# Mutating a nanobody against an actinomycete methionine sulfoxide reductase

The target is a protein from Actinomycetes annotated as a peptide methionine sulfoxide reductase, and the sequence used may be a single domain of it.

Target sequence: MGVRSASLSALVERIPEGWTRAIYNGRTYGLARTTRADGKSTTIFAEELGGTDLISANVYLTVAAEHLRACEMPAAKVLAFLRAWTPA

The binder is a nanobody of 121 residues, numbered sequentially along the chain rather than by an antibody convention.

Starting sequence: QVQLVESGGGLVQAGGSLRLSCAASGRTSSRIYMGWFRQAPGKEREFVAVVAWERGTTDYAHSVKGRFTISRDNAKNTVYLQMNSLKPEDTAVYYCAVRDINGRGAAGRYWGQGTQVTVSS

A model of the two together, with the target as the first chain:
Amino acid sequence: MGVRSASLSALVERIPEGWTRAIYNGRTYGLARTTRADGKSTTIFAEELGGTDLISANVYLTVAAEHLRACEMPAAKVLAFLRAWTPA
Amino acid sequence: QVQLVESGGGLVQAGGSLRLSCAASGRTSSRIYMGWFRQAPGKEREFVAVVAWERGTTDYAHSVKGRFTISRDNAKNTVYLQMNSLKPEDTAVYYCAVRDINGRGAAGRYWGQGTQVTVSS
């Protein structure tokens, strides 16, 4: 039986508001979730600690739709991170 | 656009203490964190400590946890790193870092010029 894909809202909800340490592909990241003032969008940012890798995206969650807007990188890169990171 | 002014580095005997300060000035849009990284000669720059700006959550590299404490003064846009029980392995250039969201909505990172910490045995 295969693993079910999580929805974008579920992936965002598992990230604590503020900052947390994350493990991804054996490397440590600082992972930040900031809910914007409009209440409808979230900035997601992760930075490899001691390295150069970055994850940067905005997520817009409405009643009708979920949208991920990766910042200067492929959306697939962001989604891979969001699905696989674990708490440090 | 963001200037970081670090202070407090120096030479100290093993077991001693130092307190680093970093004040941020200049234009900021939205701040994600301020923190400290360090780089010893011949090594990659490594994470030391961070404070998330809005929530105040702190985190530390395993190697310094229990010995170093990061704190902040929001009114002064300043963070401090209290370094206790210093070891020769803590010898490095310490860099203050700020992660801000820039005017285009992307997260930019700004570094100070670094302050040398040397721990002698």
């Amino acid at each position: 039986m295969g693993v079910r894909s999580a929805s974008l809202s579920a992936l965002v909800e598992r990230i604590p508001e503020g900052w947390t340490r994350a493990i991804y592909n054996g490397r440590t990241y600082g992972l930040a979730r900031t809910t914007r003032a409009d209440g409808k969008s979230t900035t997601i940012f992760a930075e490899e600690l001691g390295g150069t890798d970055l994850i940067s995206a905005n997520v817009y969650l409405t009643v009708a739709a979920e949208h991920l807007r990766a910042c200067e990188m492929p959306a697939a890169k962001v989604l891979a991170f969001l699905r696989a990171w674990t708490p440090a | 656009q963001v200037q970081l002014v670090e202070s407090g580095g120096g030479l100290v005997q093993a077991g001693g203490s130092l307190r680093l300060s970093c004040a941020a000035s200049g234009r900021t849009s939205s701040r994600i964190y301020m923190g400290w990284f360090r780089q010893a000669p011949g090594k990659e720059r490594e994470f030391v400590a961070v404070v998330a700006w809005e929530r105040g959550t702190t985190d530390y590299a395993h190697s310094v946890k229990g010995r170093f404490t990061i704190s902040r003064d929001n009114a002064k846009n300043t963070v401090y790193l209290q370094m206790n029980s210093l070891k020769p392995e803590d010898t490095a250039v310490y860099y203050c870092a700020v992660r801000d969201i820039n005017g285009r909505g992307a997260a930019g990172r700004y570094w100070g010029q670094g302050t040398q910490v040397t721990v002698s045995s």

The target's site lies on strands that present the aromatic Trp19 and Phe45 alongside the charged Arg21 and Glu47. Loops carrying Glu17, Gly18, Arg36, Ala37, Leu49 and Cys71 border it. All structures and changes in binding described here are computed predictions, not measurements.

Each mutant is built on and compared with the parent sequence, meaning the best design up to that point.

## 1. Tyr33Ser

Binder Tyr33, in CDR1, rests against target Trp19 and hydrogen-bonds to target Glu47. With serine in its place, the mutant underperforms in silico, and the parent sequence stays.

No reliable binding arrangement emerges. Serine keeps a hydroxyl but is probably too short to reach Glu47, and it has no ring to lay against Trp19.

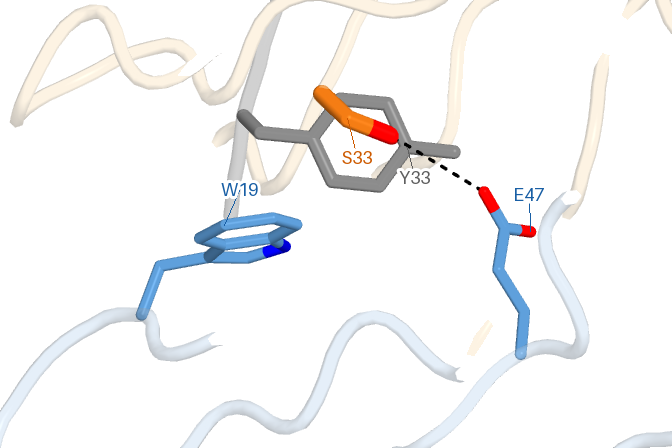
Tyr33Ser is shown near target Trp19 and Glu47, with the old side chain in gray, the new one in orange and target residues in blue. Only one of the repeated predictions is pictured each time, with dashes for its possible hydrogen bonds; the text follows the consensus of the predictions, so the two can differ.

## 2. Arg99Val

In CDR3, binder Arg99 lies against target Phe45 and forms a salt bridge with target Glu47. The modelled interaction gets stronger with valine, and this mutant becomes the parent sequence.

Val99 keeps the Phe45 contact and gives up the salt bridge. Binder Tyr33 now touches target Ala32 and the backbone of binder Gly105 hydrogen-bonds to target Asn58, while binder Ile32 leaves Phe45. A compact hydrophobic group may suit this aromatic surface better than a long, charged one, especially as binder Arg109 already pairs with Glu47.

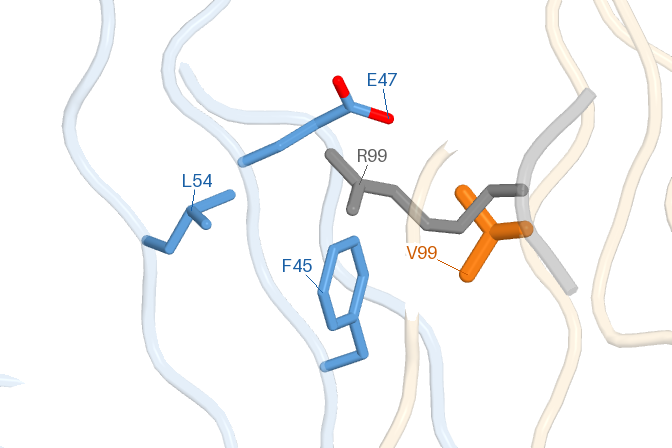
Arg99Val is shown with target Phe45, Glu47 and Leu54.

## 3. Ile32Asp + Tyr33Phe

Binder Ile32 only grazes target Ala32 and Thr34, while its neighbor Tyr33 contacts target Trp19 and Ala32 and hydrogen-bonds to Glu47. The double mutant ranks far lower and is set aside.

The complex cannot be placed with confidence. Phenylalanine lacks the hydroxyl that bonds to Glu47, and aspartate brings a charge close to a largely nonpolar patch. Either could be responsible.

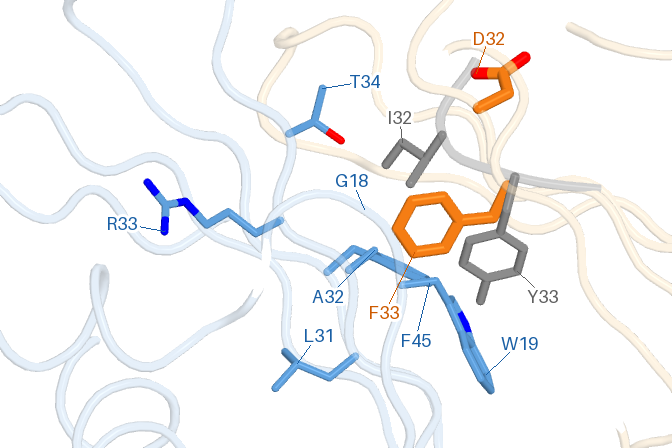
Ile32Asp + Tyr33Phe is laid onto the parent's pose, near target residues including Trp19, Ala32, Thr34 and Phe45.

## 4. Glu54Ser

Binder Glu54, in CDR2, makes no consistent contact with the target. The serine mutant outperforms the parent sequence in silico and replaces it.

Ser54 brushes target Glu17 and Gly18, and binder Ile32 gains a contact with target Thr43. Removing a negative charge near Glu17 plausibly relieves repulsion, so a residue may matter even when it touches nothing.

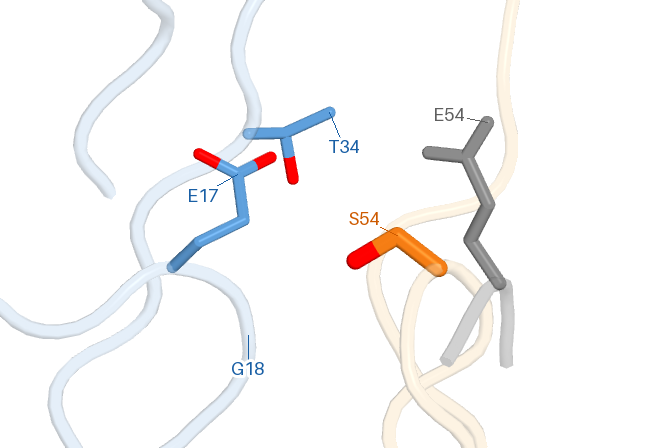
Glu54Ser is shown with target Glu17, Gly18 and Thr34.

## 5. Ser30Gln

Binder Ser30, in CDR1, has only a glancing contact with target Thr34. Glutamine here ranks higher and is carried forward.

Gln30 hydrogen-bonds to the backbone of target Thr35. Its extra length probably lets it reach main-chain groups that serine cannot.

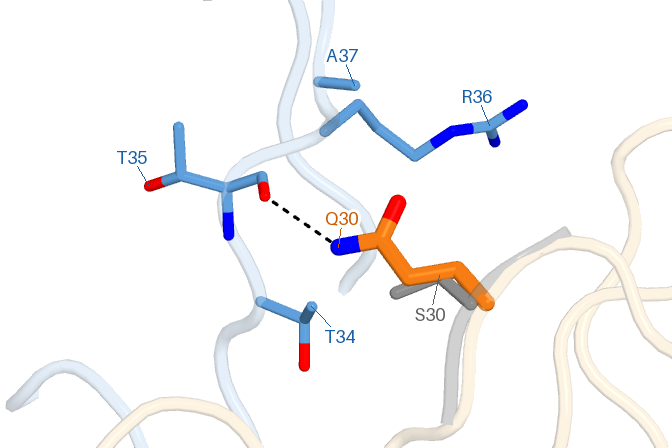
Ser30Gln is shown beside target Thr34, Thr35, Arg36 and Ala37.

## 6. Ala106Asn + Arg109Tyr

In CDR3, binder Ala106 touches target Cys71, and binder Arg109 lies along target Glu47 and forms a salt bridge with it. With both mutations the modelled interaction gets stronger, and the pair enters the parent sequence.

Asn106 still touches Cys71. Tyr109 contacts target Phe45, Glu47 and Leu54 and hydrogen-bonds to Glu47. Binder Thr57 also meets target Trp19, while binder Ile101 loses target Thr43. Tyrosine's ability to cover hydrophobic surface while satisfying a carboxylate is an attractive explanation, but neither mutation is tested alone.

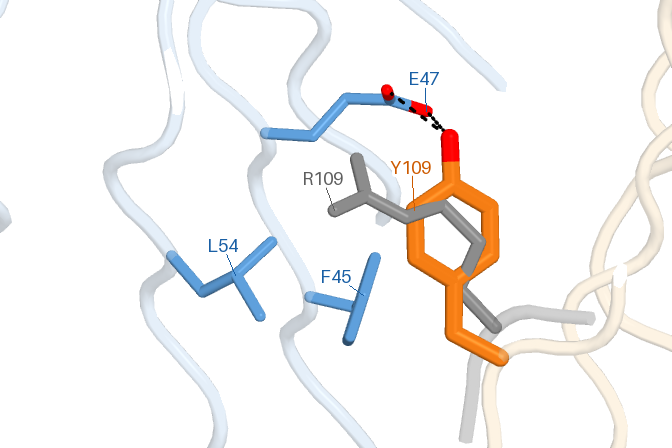
Arg109Tyr is shown with target Phe45, Glu47 and Leu54.

## 7. Gly105Leu

Binder Gly105 uses its backbone to hydrogen-bond to target Arg36 and Asn58. Putting leucine here gives a lower-ranking mutant, which is not kept.

Both backbone bonds survive. Binder Ile101 regains target Thr43 and binder Thr57 loses target Trp19, but these shifts do not clearly explain the result. Leucine adds no contact of its own and may strain a loop shape that glycine adopts easily.

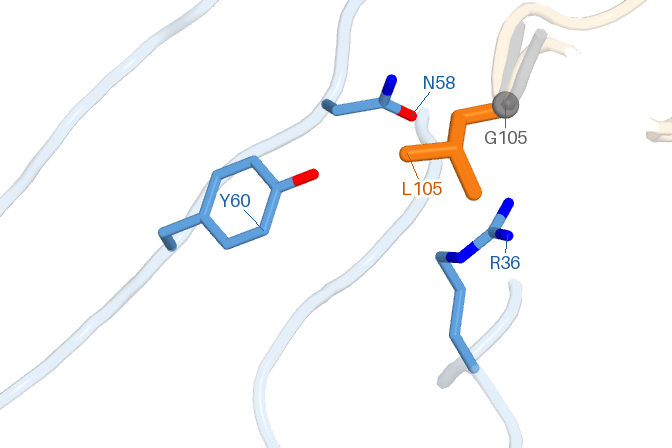
Gly105Leu is shown with target Arg36, Asn58 and Tyr60.

## 8. Gln30His

In the current parent sequence, binder Gln30 hydrogen-bonds to the backbones of target Thr35 and Ala37 and leans on target Arg36. The modelled interaction weakens with histidine, so glutamine stays.

His30 finds no lasting contact. Binder Ile32 also loses target Thr34, and binder Thr57 loses target Trp19. The rigid ring probably cannot position its polar atoms as a flexible glutamine can.

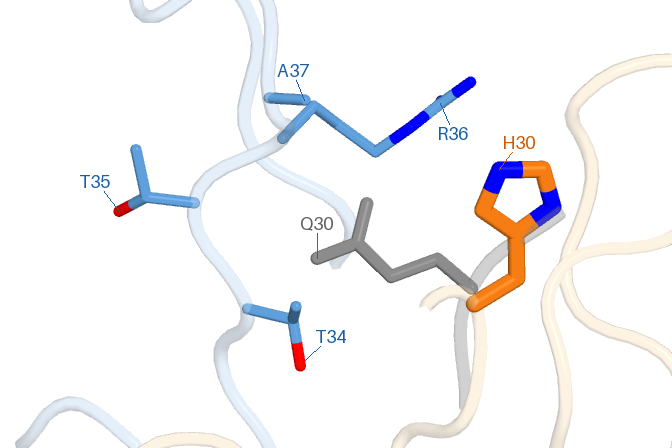
Gln30His is shown beside target Thr34, Thr35, Arg36 and Ala37.

## 9. Ile32Val + Ile101Gly

Binder Ile32 sits against target Thr34 and Thr43, and binder Ile101, in CDR3, against target Arg36. Shortening both produces a mutant that underperforms by a wide margin in silico, and it is dropped.

The prediction offers no trustworthy complex. Valine removes a single carbon, while glycine removes a whole side chain and may loosen CDR3. Lost packing is a likely cause, though the share of each mutation is unknown.

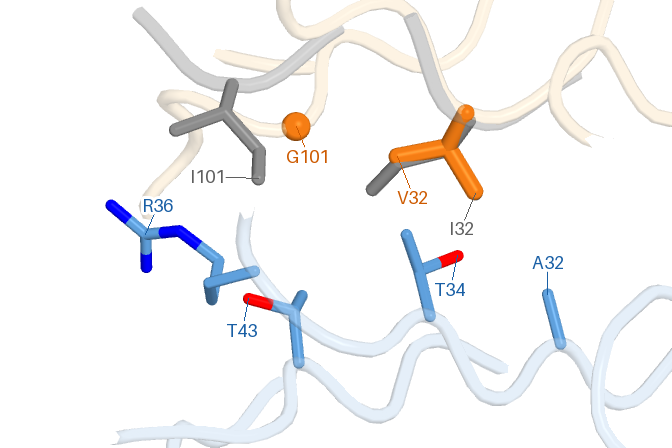
Ile32Val + Ile101Gly is laid onto the parent's pose, near target Ala32, Thr34, Arg36 and Thr43.

## 10. Ala52Ile

Binder Ala52, in CDR2, nestles against target Gly18. The isoleucine mutant ranks lower, leaving the parent sequence as it is.

Ile52 contacts target Trp19 instead, and binder Phe47 gains a main-chain hydrogen bond with target Leu49. However, binder Ser54 and Arg55 both lose target Glu17, and Ser54 loses its hydrogen bond to the Gly18 backbone. The added bulk seems to push CDR2 away from this target loop.

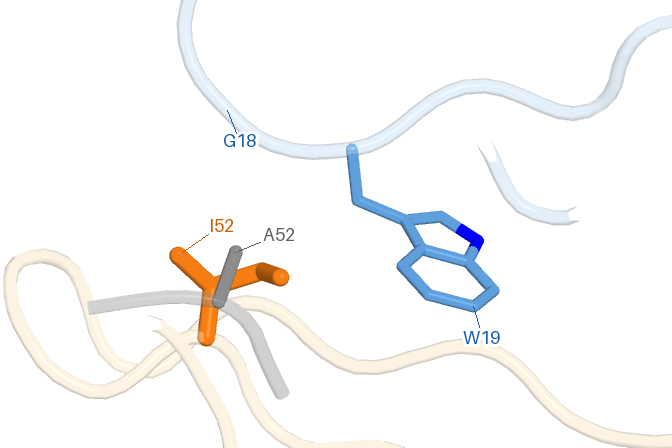
Ala52Ile is shown with target Gly18 and Trp19.

## 11. Gln30Glu

This mutation puts a charge on binder Gln30, which bonds to the target backbone at Thr35 and Ala37 and touches Arg36. The ranking is essentially unchanged, and glutamine is retained.

Glu30 contacts Arg36 and Ala37, keeps the Ala37 backbone bond and forms a salt bridge with Arg36, but loses the Thr35 bond. Binder Ile101 picks up target Thr43. The gains and losses appear to cancel, suggesting that length and flexibility matter more here than charge.

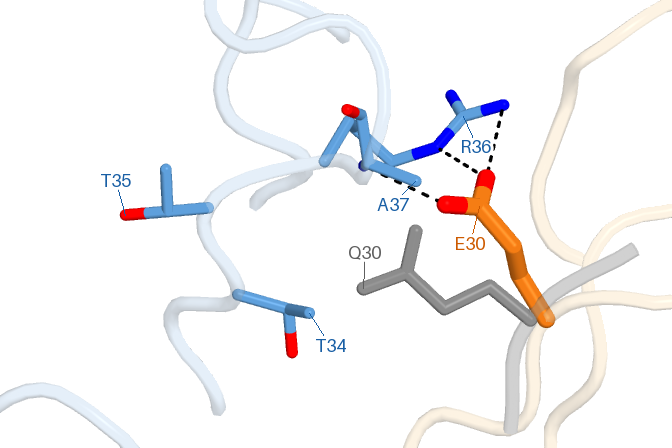
Gln30Glu is shown beside target Thr34, Thr35, Arg36 and Ala37.

## 12. Val50Pro + Tyr109Phe

Binder Val50, in CDR2, touches target Trp19. Binder Tyr109 covers target Phe45, Glu47 and Leu54 and hydrogen-bonds to Glu47. Together, the mutations make the modelled interaction much weaker, and neither is kept.

The binder has no convincing placement. Proline could distort the strand that supports CDR2, and phenylalanine cannot hydrogen-bond to Glu47. This mutant does not separate the two effects.

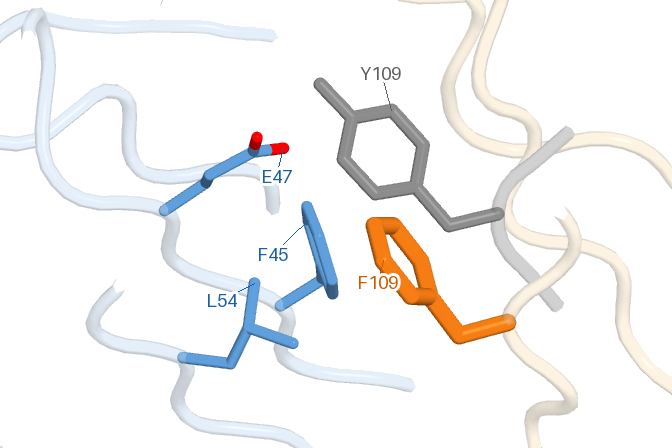
Tyr109Phe is shown with target Phe45, Glu47 and Leu54.

## 13. Tyr33Trp

Binder Tyr33 now fits among target Trp19, Ala32 and Phe45 while hydrogen-bonding to Glu47. Enlarging it to tryptophan sends the mutant far lower in the ranking, so tyrosine remains.

No dependable complex is predicted. Tryptophan is aromatic and can donate a hydrogen bond, but its ring system is probably too wide for this space, with its donor in a different place.

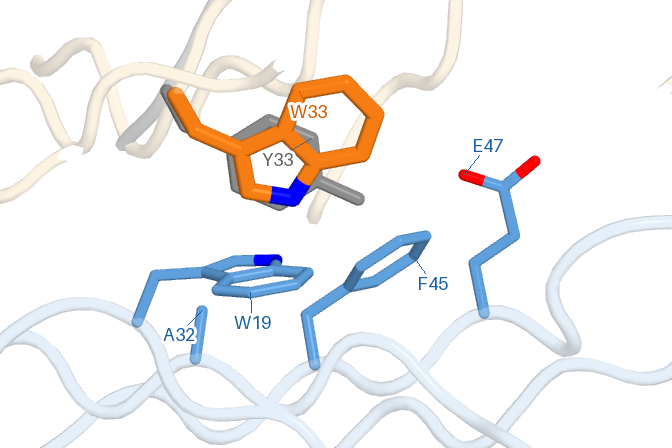
Tyr33Trp is shown among target Trp19, Ala32, Phe45 and Glu47.

## 14. Tyr33Phe + Ile101Leu

These mutations remove the hydroxyl that links binder Tyr33 to target Glu47 and reshape binder Ile101, which rests on target Arg36. In silico the mutant underperforms severely and is discarded.

Its position on the target is uncertain. Both mutants containing Phe33 rank far lower, which casts suspicion on the missing hydroxyl. Each carries a second mutation, however, and leucine's different branching could also matter.

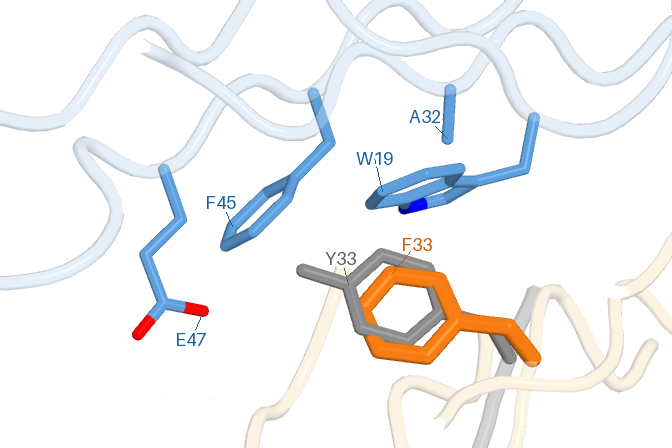
Tyr33Phe is shown among target Trp19, Ala32, Phe45 and Glu47.

## 15. Tyr109His

Histidine offers a smaller ring in place of binder Tyr109, which spans target Phe45, Glu47 and Leu54 and hydrogen-bonds to Glu47. The modelled interaction holds about steady, and the parent sequence keeps tyrosine.

His109 preserves the Phe45 and Glu47 contacts, including the hydrogen bond. It no longer reaches Leu54, and binder Thr57 loses target Trp19, so those contacts appear dispensable. A ring with a hydrogen-bond donor seems to be enough here.

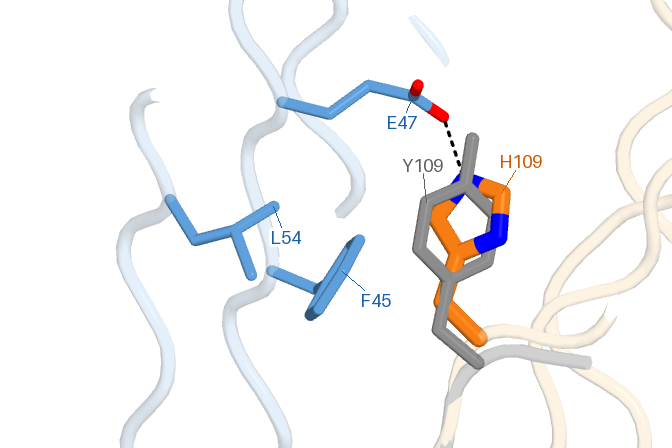
Tyr109His is shown with target Phe45, Glu47 and Leu54.

## 16. Tyr33Val

Valine puts a small hydrophobic group in place of binder Tyr33, which contacts target Trp19, Ala32 and Phe45 and hydrogen-bonds to Glu47. This mutant ranks far below the parent sequence and is not adopted.

Val33 retains only the Trp19 contact. Elsewhere, binder Gln30 stops resting on target Arg36, binder Phe47 loses target Trp19, and binder Ser54 no longer sits against target Glu17. The spread of these losses suggests that Tyr33 helps seat the whole binder.

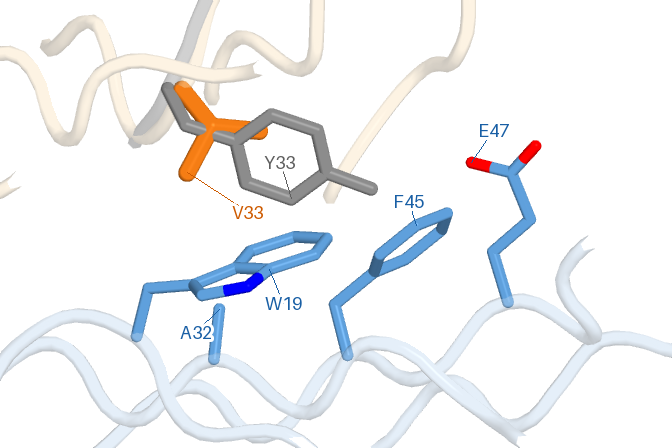
Tyr33Val is shown among target Trp19, Ala32, Phe45 and Glu47.

## The resulting design

The best design is the parent sequence established by mutant 6, carrying Ser30Gln + Glu54Ser + Arg99Val + Ala106Asn + Arg109Tyr. It ranks far higher than the starting nanobody, and its interface is predicted with confidence.

Final sequence: QVQLVESGGGLVQAGGSLRLSCAASGRTSQRIYMGWFRQAPGKEREFVAVVAWSRGTTDYAHSVKGRFTISRDNAKNTVYLQMNSLKPEDTAVYYCAVVDINGRGNAGYYWGQGTQVTVSS

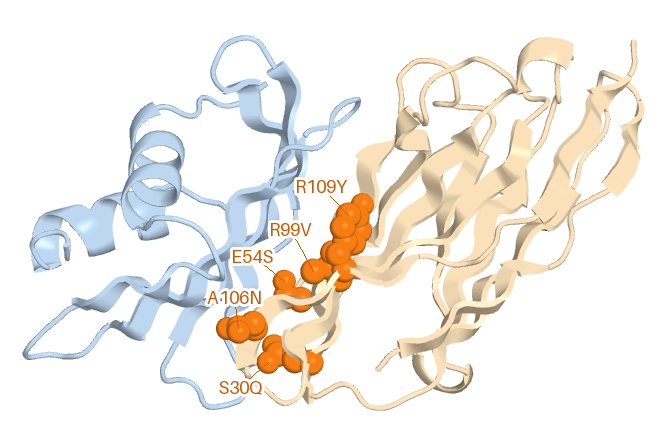
The whole final complex is shown with the target in pale blue, the binder in pale orange and the side chains that differ from the start as orange spheres.

## What this target wants from a binder

The predictions favor an interface built around target Trp19, Phase45's aromatic ring and Glu47. Tyrosine at binder position 33 engages all three, and every mutant that replaces it ranks lower. Beside Phe45, the predictions favor a compact hydrophobic residue at binder position 99 and accept tyrosine or histidine at 109, where each hydrogen-bonds to Glu47. Salt bridges to Glu47 appear unnecessary.

Around this center, they favor a long, flexible polar residue at binder position 30, glutamine or glutamate, to reach the target backbone near Arg36. Small residues suit the target's Glu17–Gly18 loop, with alanine at binder position 52 and uncharged serine at 54. Glycine is preferred to leucine at binder position 105.

Binder Ile32, Val50 and Ile101 supply packing and are prudent to keep, though they are only changed in double mutants. Binder Asp59, which hydrogen-bonds to target Trp19 and forms a salt bridge with Arg21, is untested. On the binder, the predictions argue against replacing Tyr33, adding bulk at 52 or 105, placing histidine at 30, or leaving an acidic side chain at 54 near target Glu17.